# Mutational analysis of a nanobody designed against a rhodanese-related sulfurtransferase

Target, a rhodanese-related sulfurtransferase from Rhodobacterales: MLNFMMGRQATASRMSPQEAVTKSKNGEVIVVDVRDHNELMMTGKAEGAVHIPLSVLQMQVNPSSPDFHPALDTSKPIAVYCASGARSSMAAQVFQQHGFDEVHNIGGLGHWQMAGGNIERA

Starting nanobody, numbered sequentially rather than by an antibody scheme: QVQLVESGGGLVQAGGSLRLSCAASGIIFTDFVFAWYRQDPGKQRALVARIFRSGAAYYDDSVKGRFTISRDNAKNTVHLQMNSLKPEDTAVYYCNALDAYTYDKYWGQGTQVTVSS

In silico complex, binder last:
């Protein structure tokens, strides 16, 4: 696995926040906010983002569950953010455990905003 | 008023096929994610297949390769094509609908599938 030594194209690309903004507008990625409700009340969330707090994520991302969040789609890329990126790293693992094959951590809401993403008030 | 009406169940010999249909009314069909669930006596309902608004599908491992879920947005119907049926597929099959915007959940009344050896 010495991809950088060989110049190979085998390394998976990470989605940048700017790419997430563009793809979200086109319906090509599902942006997920995993912060707590209180954080959304203070800041709003990324425009069009699905809000699923990390504390309930296991229950709502399971496609076999009747409590499955219906804005999710296992065939689409997921871009997850939180305040700074730590919770979204944990969230990415939860998505992958439930059949989501392409999951990107795009950091925090601030990275979304700096990339030109709009904010939707709570 | 939202209604989900299942049809196409019945008795079939093992190895046979059935096609279940779910007619949806009282909804904006393209706003919904649909699924087929099955229920065995005394058990919780279990997912068989889910179809997303995109048309992509998710299957329980036990039916993968044998069953196909589909949606016809023009006719407001969801189907489950059930091939290579086994006696273990005997159950009541329910249509399920989830509104992607309101998160409301709806269930049909179910259709019986019986697979004899």
């Amino acid at each position: 696995m010495l991809n950088f030594m060989m110049g190979r194209q085998a390394t998976a690309s990470r989605m940048s926040p700017q790419e997430a903004v563009t793809k979200s507008k086109n319906g090509e990625v599902i942006v997920v906010d995993v912060r707590d409700h209180n954080e959304l009340m203070m800041t709003g969330k990324a425009e069009g983002a699905v809000h699923i707090p990390l504390s309930v994520l296991q229950m709502q991302v399971n496609p076999s569950s009747p409590d499955f969040h219906p804005a999710l789609d296992t065939s689409k890329p997921i871009a997850v953010y939180c305040a700074s990126g730590a919770r979204s790293s944990m969230a990415a693992q939860v998505f992958q455990q439930h059949g989501f094959d392409e999951v990107h951590n795009i950091g925090g809401l601030g990275h979304w905003q700096m990339a030109g993403g709009n904010i939707e008030r709570a | 008023q939202v209604q989900l009406v299942e049809s196409g169940g019945g008795l079939v010999q093992a190895g046979g096929s059935l096609r279940l249909s779910c007619a949806a009314s009282g909804i904006i069909f393209t706003d919904f994610v649909f699924a087929w669930y099955r229920q065995d006596p005394g058990k919780q309902r279990a997912l068989v297949a889910r179809i997303f608004r995109s048309g992509a599908a998710y299957y329980d491992d036990s039916v993968k390769g044998r069953f196909t879920i589909s949606r016809d947005n023009a006719k407001n119907t969801v189907h489950l094509q059930m091939n290579s049926l086994k006696p273990e597929d005997t159950a009541v099959y329910y249509c399920n609908a989830l509104d992607a915007y309101t998160y409301d959940k709806y269930w049909g009344q179910g259709t019986q599938v019986t697979v004899s050896s």

None of these nanobodies was made or assayed, and all structures and binding effects are predictions.

## 1. F52G+A100Y

F52G+A100Y was predicted to bind far worse than the starting design, which remained the incumbent (the best so far). In the binder's CDR2, Phe52 had packed against target Phe68, Leu72, Asp73 and Thr74, while Ala100 in CDR3 touched target Pro70. No reliable pose emerged, so lost packing at 52 could not be distinguished from crowding at 100.

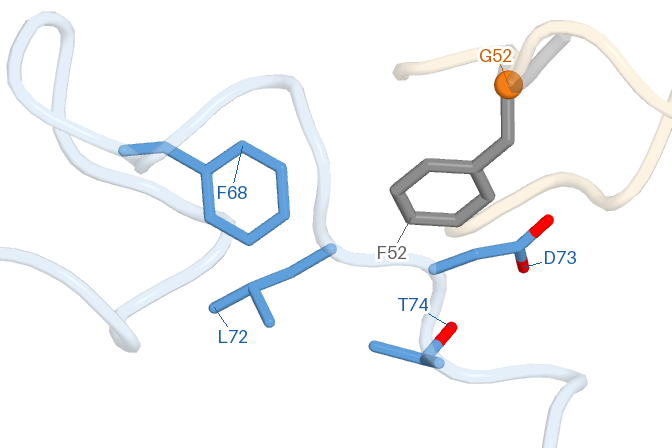
F52G superposed on the incumbent's pose near target Phe68, Leu72, Asp73 and Thr74, with the old side chain gray, the new orange and target residues blue. Only one of the repeated predictions is pictured each time, with dashes for its possible hydrogen bonds; some don't hold up in repeat predictions, and the text doesn't count them.

## 2. R50N+S54N

The calculation strongly disfavored R50N+S54N. In CDR2, Arg50 had hydrogen-bonded to the backbone of target Pro63 and Ser65 and lain against Phe68; Ser54 had bonded to target Asp73. The variant could not be placed confidently. Asparagine may be too short to replace arginine, although neither mutation was isolated.

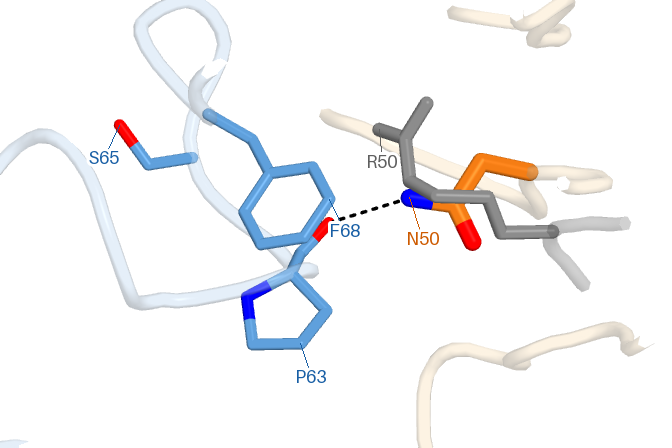
R50N with target Pro63, Ser65 and Phe68.

## 3. F52Y+L98E

F52Y+L98E scored far below the incumbent. The binder adopted another pose, with Tyr52 against target Val56, Met59, Gln60 and Asp67. In CDR3, Leu98 had rested on target Pro70, whereas Glu98 found no stable partner. Either the added hydroxyl or the charge could have upset the original packing.

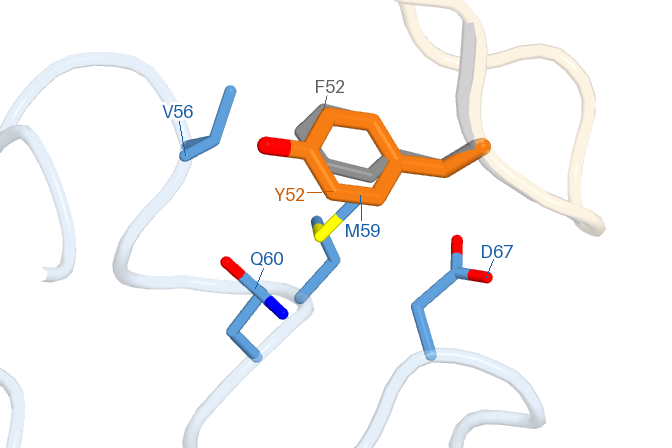
F52Y near target Val56, Met59, Gln60 and Asp67, with the incumbent superposed on the variant's pose.

## 4. L98N

L98N was predicted to bind better and became the incumbent. Binder Asn98 packed on target Pro70 as leucine had, while binder Ala100 lost its packing on that proline. A compact, neutral amide may suit this spot, but no new contact explained the gain.

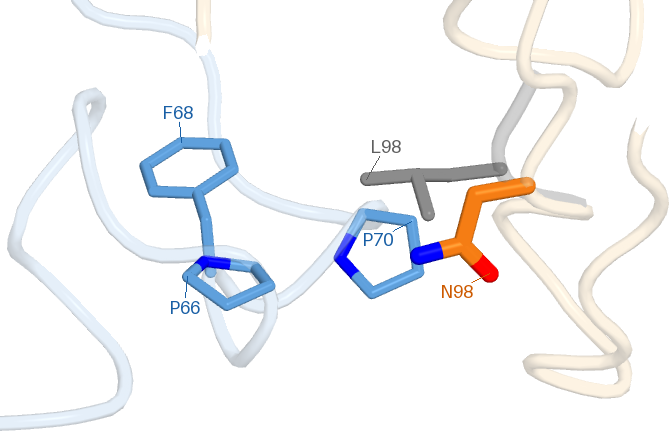
L98N with target Pro66, Phe68 and Pro70.

## 5. F52K

With F52K, the modelled interface deteriorated sharply. The binder's phenyl ring had covered target Phe68, Asp73 and Thr74, and lysine yielded no dependable pose. Despite the nearby aspartate, this site appeared to need nonpolar packing more than a flexible, positively charged chain.

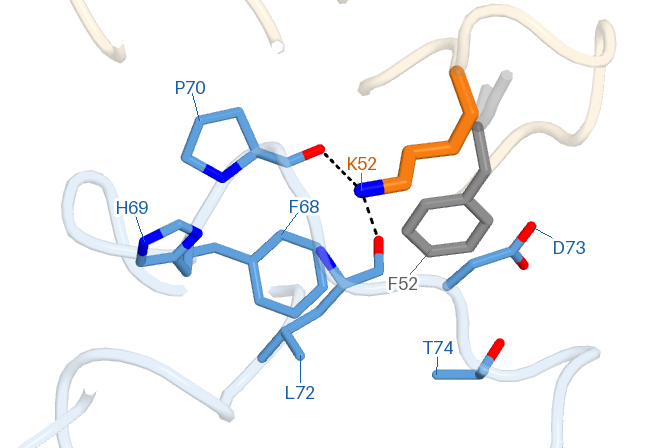
F52K with target Phe68, Asp73, Thr74 and their neighbors.

## 6. R53Y+K105R

R53Y+K105R was much less likely to bind, by the model. Arg53 in CDR2 had grazed target Pro70, Ala71 and Asp73; tyrosine grazed only Asp73. In CDR3, Arg105 retained lysine's hydrogen bond to the target Pro66 backbone. These small contact changes did not account for so large a decline.

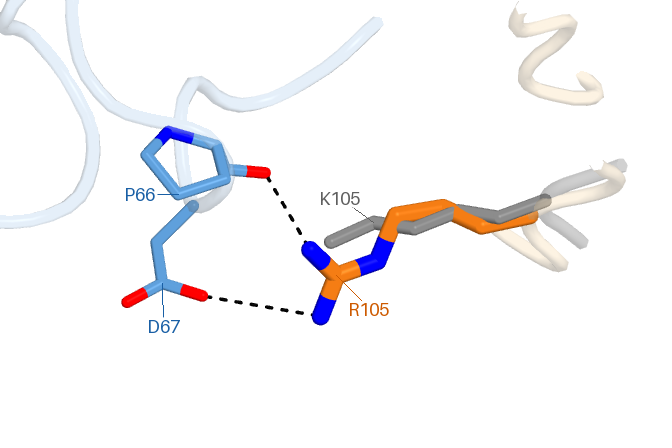
K105R with target Pro66 and Asp67.

## 7. S54G

S54G scored below the incumbent. Binder Ser54 had bonded to target Asp73 through its backbone and made further hydrogen bonds to Asp73 and Ser75. Glycine kept only the backbone bond, suggesting that the serine hydroxyl helped secure CDR2.

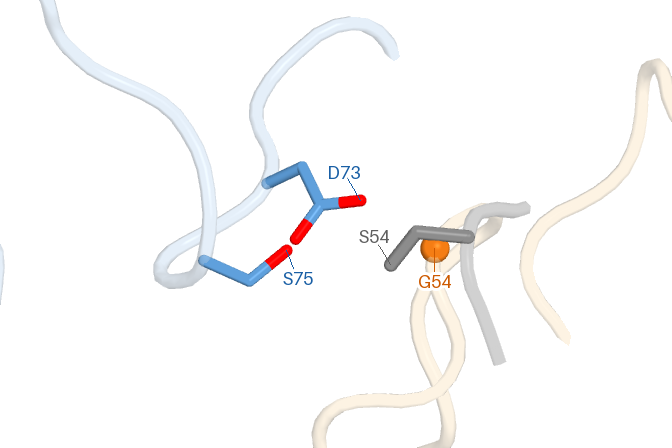
S54G with target Asp73 and Ser75.

## 8. A56L

The calculation disfavored A56L. Ala56 in CDR2 had only brushed target Asp73 and Ser75, whereas leucine packed against Thr74 and Ser75. The added contact brought no benefit, perhaps because a bulky hydrocarbon suited this polar patch poorly.

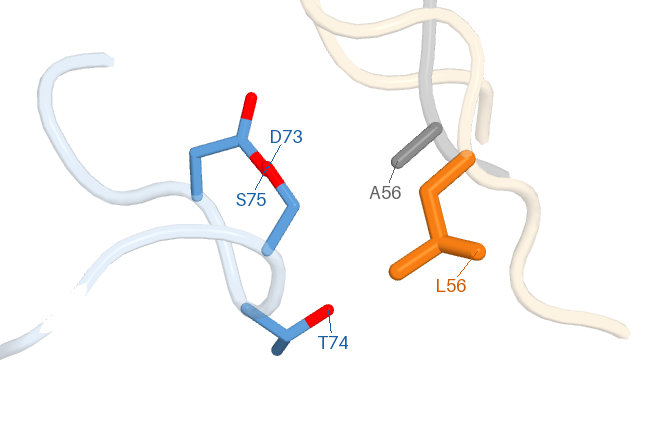
A56L with target Asp73, Thr74 and Ser75.

## 9. Y58I+N98Q

Y58I+N98Q was predicted to bind much worse. Tyr58 in CDR2 had spanned target Pro63 and Ser64, but isoleucine reached only Pro63. Binder Gln98 still lay against target Pro70. Losing the flat ring or lengthening the amide could each have contributed.

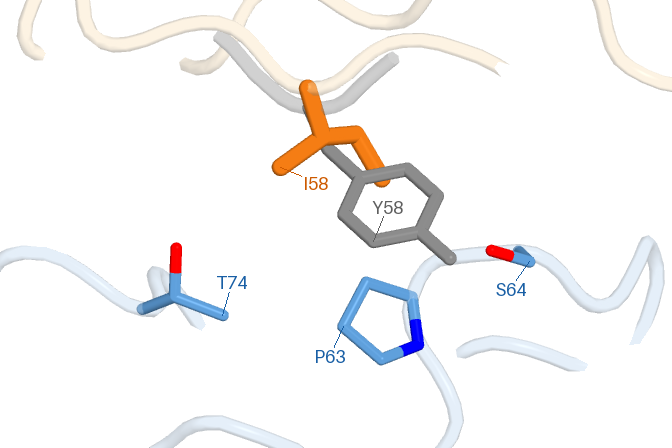
Y58I with target Pro63, Ser64 and Thr74.

## 10. R50G+F52L

The modelled interface deteriorated severely with R50G+F52L. The binder relocated: Leu52 met target Ser84, Gly110 and His111, and Gly50 just reached Met114. Glycine cannot supply arginine's bonds to the target Pro63 and Ser65 backbone, which may have released the original pose; leucine's role was unresolved.

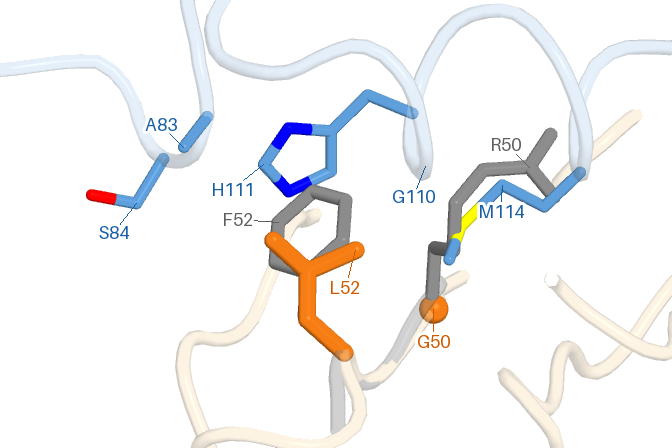
R50G+F52L near target Ser84, Gly110, His111 and Met114, with the incumbent superposed on the variant's pose.

## 11. F52R+Y58F

F52R+Y58F fell far below the incumbent in the calculation. No credible pose remained to replace the packing of binder Phe52 around target Phe68 and Tyr58 on target Pro63 and Ser64. The result echoed F52K, making the charge at 52 a plausible cause and leaving Y58F's effect unknown.

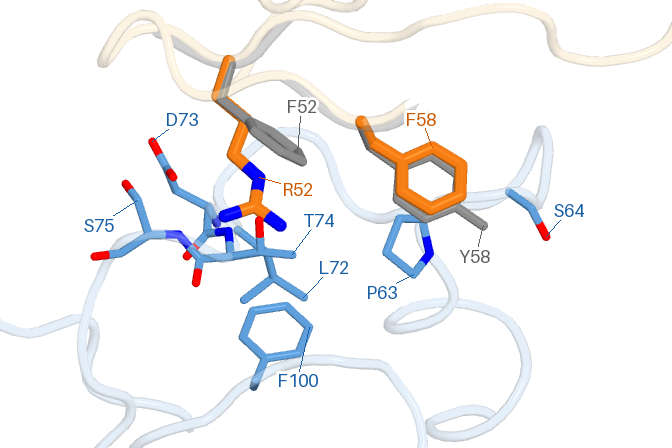
F52R+Y58F superposed on the incumbent's pose near target Pro63, Ser64, Asp73 and Thr74.

## 12. S54N+D99E

By the model, S54N+D99E was far less likely to bind. Binder Ser54 had bonded to target Asp73 and Ser75, while Asp99 in CDR3 only skimmed target Pro70. The variant's placement was uncertain. Asparagine might not fit serine's hydrogen-bond geometry, but it was again tested alongside another mutation.

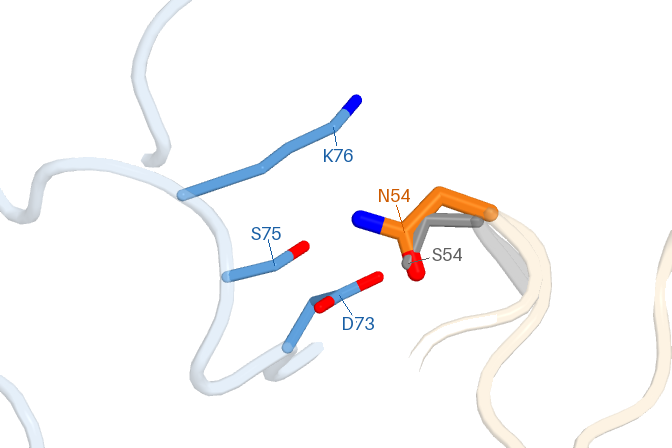
S54N superposed on the incumbent's pose near target Asp73, Ser75 and Lys76.

## 13. V33N+S54G

V33N+S54G was heavily disfavored by the calculation. In CDR1, valine's packing on target Pro70 gave way to a hydrogen bond from Asn33 to that residue's backbone. Binder Gly54 lost all stable contact. The decline exceeded that of S54G alone, suggesting that the new bond was a poor substitute for nonpolar packing.

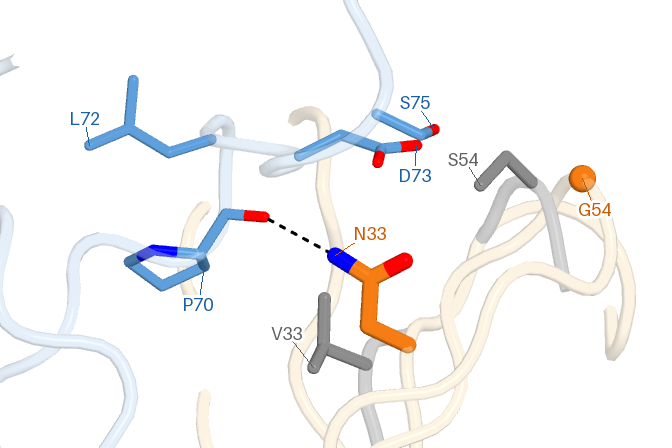
V33N+S54G with target Pro70, Leu72, Asp73 and Ser75.

## 14. A100P+Y103M

Predicted binding was far worse for A100P+Y103M. In CDR3, Tyr103 had packed on target His69 and Pro70, and Ala100 had lightly touched Pro70 and Ala71. No pose was well supported. Proline may have distorted the loop, or methionine may have lacked the necessary flat surface.

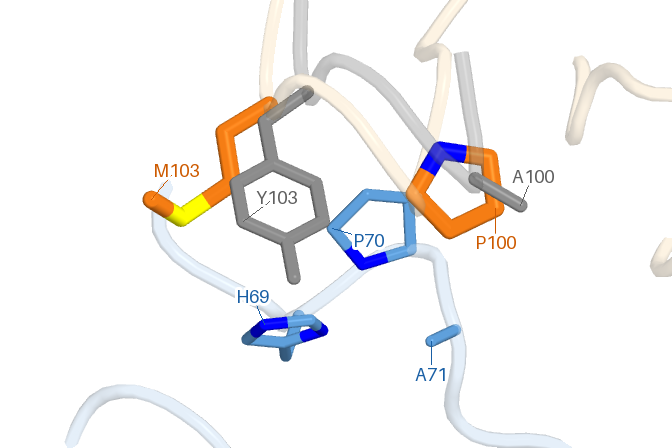
A100P+Y103M superposed on the incumbent's pose near target His69, Pro70 and Ala71.

## 15. R50Y+Y103L

R50Y+Y103L also scored far below the incumbent. It removed both the binder arginine that bonded to target Pro63 and Ser65 and the ring that covered target His69 and Pro70. No reliable complex was obtained, and the two losses could not be weighed separately.

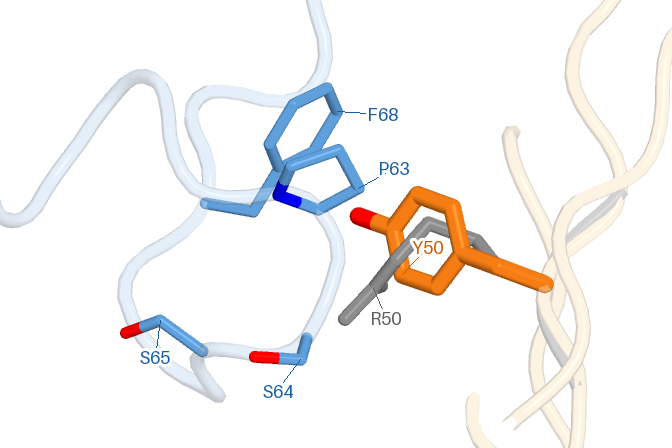
R50Y superposed on the incumbent's pose near target Pro63, Ser64, Ser65 and Phe68.

## 16. A100K+Y103F

A100K+Y103F was predicted to bind worse. Binder Phe103 preserved tyrosine's packing on target His69 and Pro70, and Lys100 packed on Ala71, which alanine had only grazed. An aromatic ring thus appeared sufficient for the contacts at 103, but the contacts left the decline unexplained.

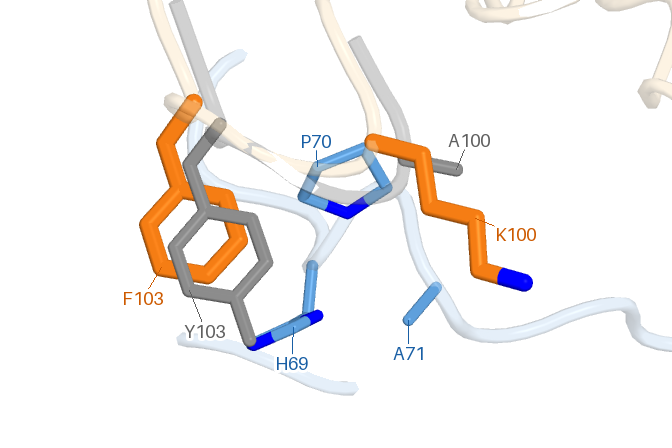
A100K+Y103F with target His69, Pro70 and Ala71.

## 17. F52S+Y58G

With F52S+Y58G, the modelled interface deteriorated greatly. The two CDR2 rings had covered target Phe68, Asp73, Thr74, Pro63 and Ser64. Serine and glycine probably offered too little surface in their place, and the binder could not be positioned with confidence.

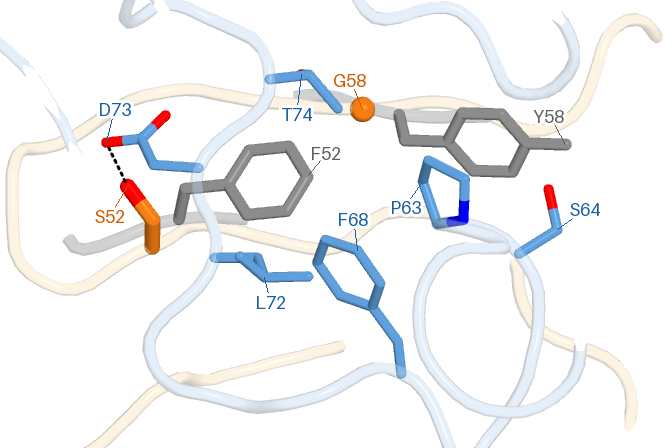
F52S+Y58G with target Pro63, Ser64, Phe68, Asp73 and Thr74.

## 18. F52L+Y58F

The calculation favored F52L+Y58F, which became the incumbent. Binder Leu52 retained the packing on target Phe68, Asp73 and Thr74, while Phe58 kept Pro63 and exchanged Ser64 for Thr74. The backbone of binder Arg53 gained a hydrogen bond to target Asp73, and binder Lys105 lost its bond to target Pro66.

Two slightly smaller, nonpolar side chains may have let CDR2 settle more closely, although neither could be credited alone. Their earlier poor showings, in variants 10 and 11, probably reflected the accompanying mutations.

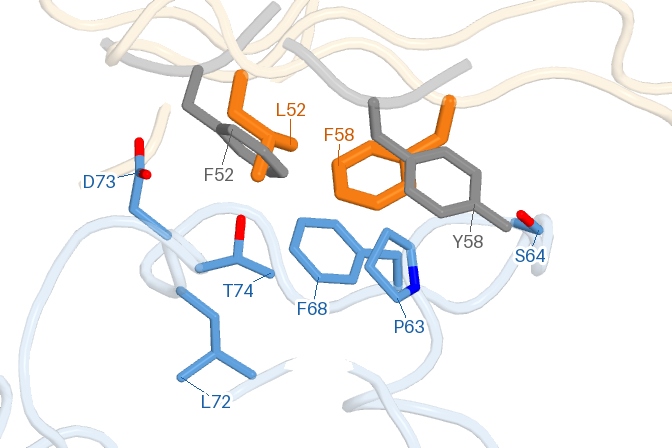
F52L+Y58F with target Pro63, Ser64, Phe68, Asp73 and Thr74.

## 19. N98E

N98E was much less likely to bind, by the model, and was not retained. Binder Asn98 had packed on target Pro70, whereas glutamate held no lasting contact, as in variant 3. A longer, negatively charged side chain appeared ill suited to lying against the proline ring.

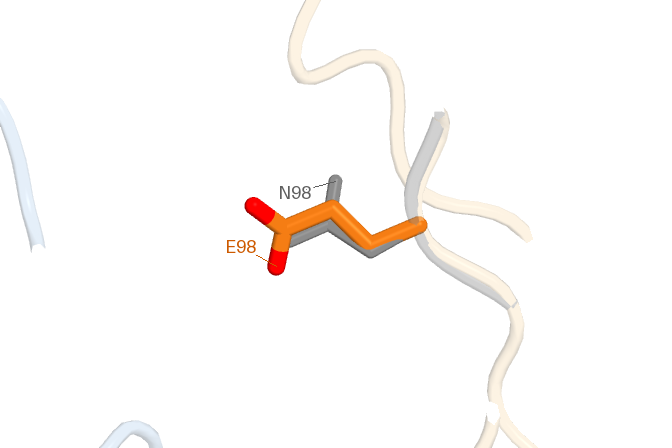
N98E, with the incumbent superposed on the variant's pose and no target residue close enough to draw.

## Final design and interface preferences

The best design was variant 18, carrying F52L+Y58F+L98N. It scored far above the starting nanobody, and its interface was predicted with confidence.

Final sequence: QVQLVESGGGLVQAGGSLRLSCAASGIIFTDFVFAWYRQDPGKQRALVARILRSGAAFYDDSVKGRFTISRDNAKNTVHLQMNSLKPEDTAVYYCNANDAYTYDKYWGQGTQVTVSS

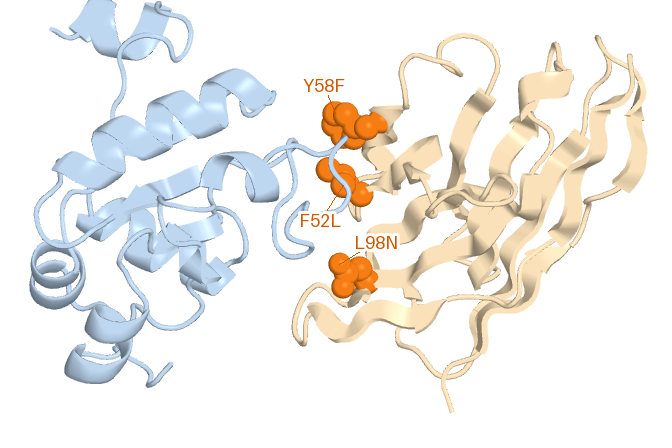
The final complex, with the target pale blue, the binder pale orange and the side chains at 52, 58 and 98 as orange spheres.

The predictions favored a binder that gripped the target loop from Pro63 to Ser75, largely through CDR2. Binder Arg50 supplied a long hydrogen-bond donor to the Pro63 and Ser65 backbone; every replacement was disfavored, though none was tested alone. Position 52 called for a sizeable nonpolar side chain against target Phe68 and Thr74, with the best result coming from Leu52 paired with Phe58 on target Pro63. Target Asp73 was held by a small hydroxyl side chain, Ser54, and by the binder backbone at 53 and 54.

Around target Pro70, the preferred arrangement combined nonpolar Val33, compact neutral Asn98 and an aromatic ring at 103 that also covered His69. Framework Leu47 added packing on target Ser64 and Ser65.

Single mutations argued against lysine at 52, glycine at 54, leucine at 56 and glutamate at 98. Paired mutations argued, less conclusively, against tiny or polar residues at 52, asparagine at 33 or 54, and loss of the rings at 58 and 103. Overall, the predictions favored modest, uncharged substitutions that preserved the CDR2 hydrogen bonds over added bulk or charge.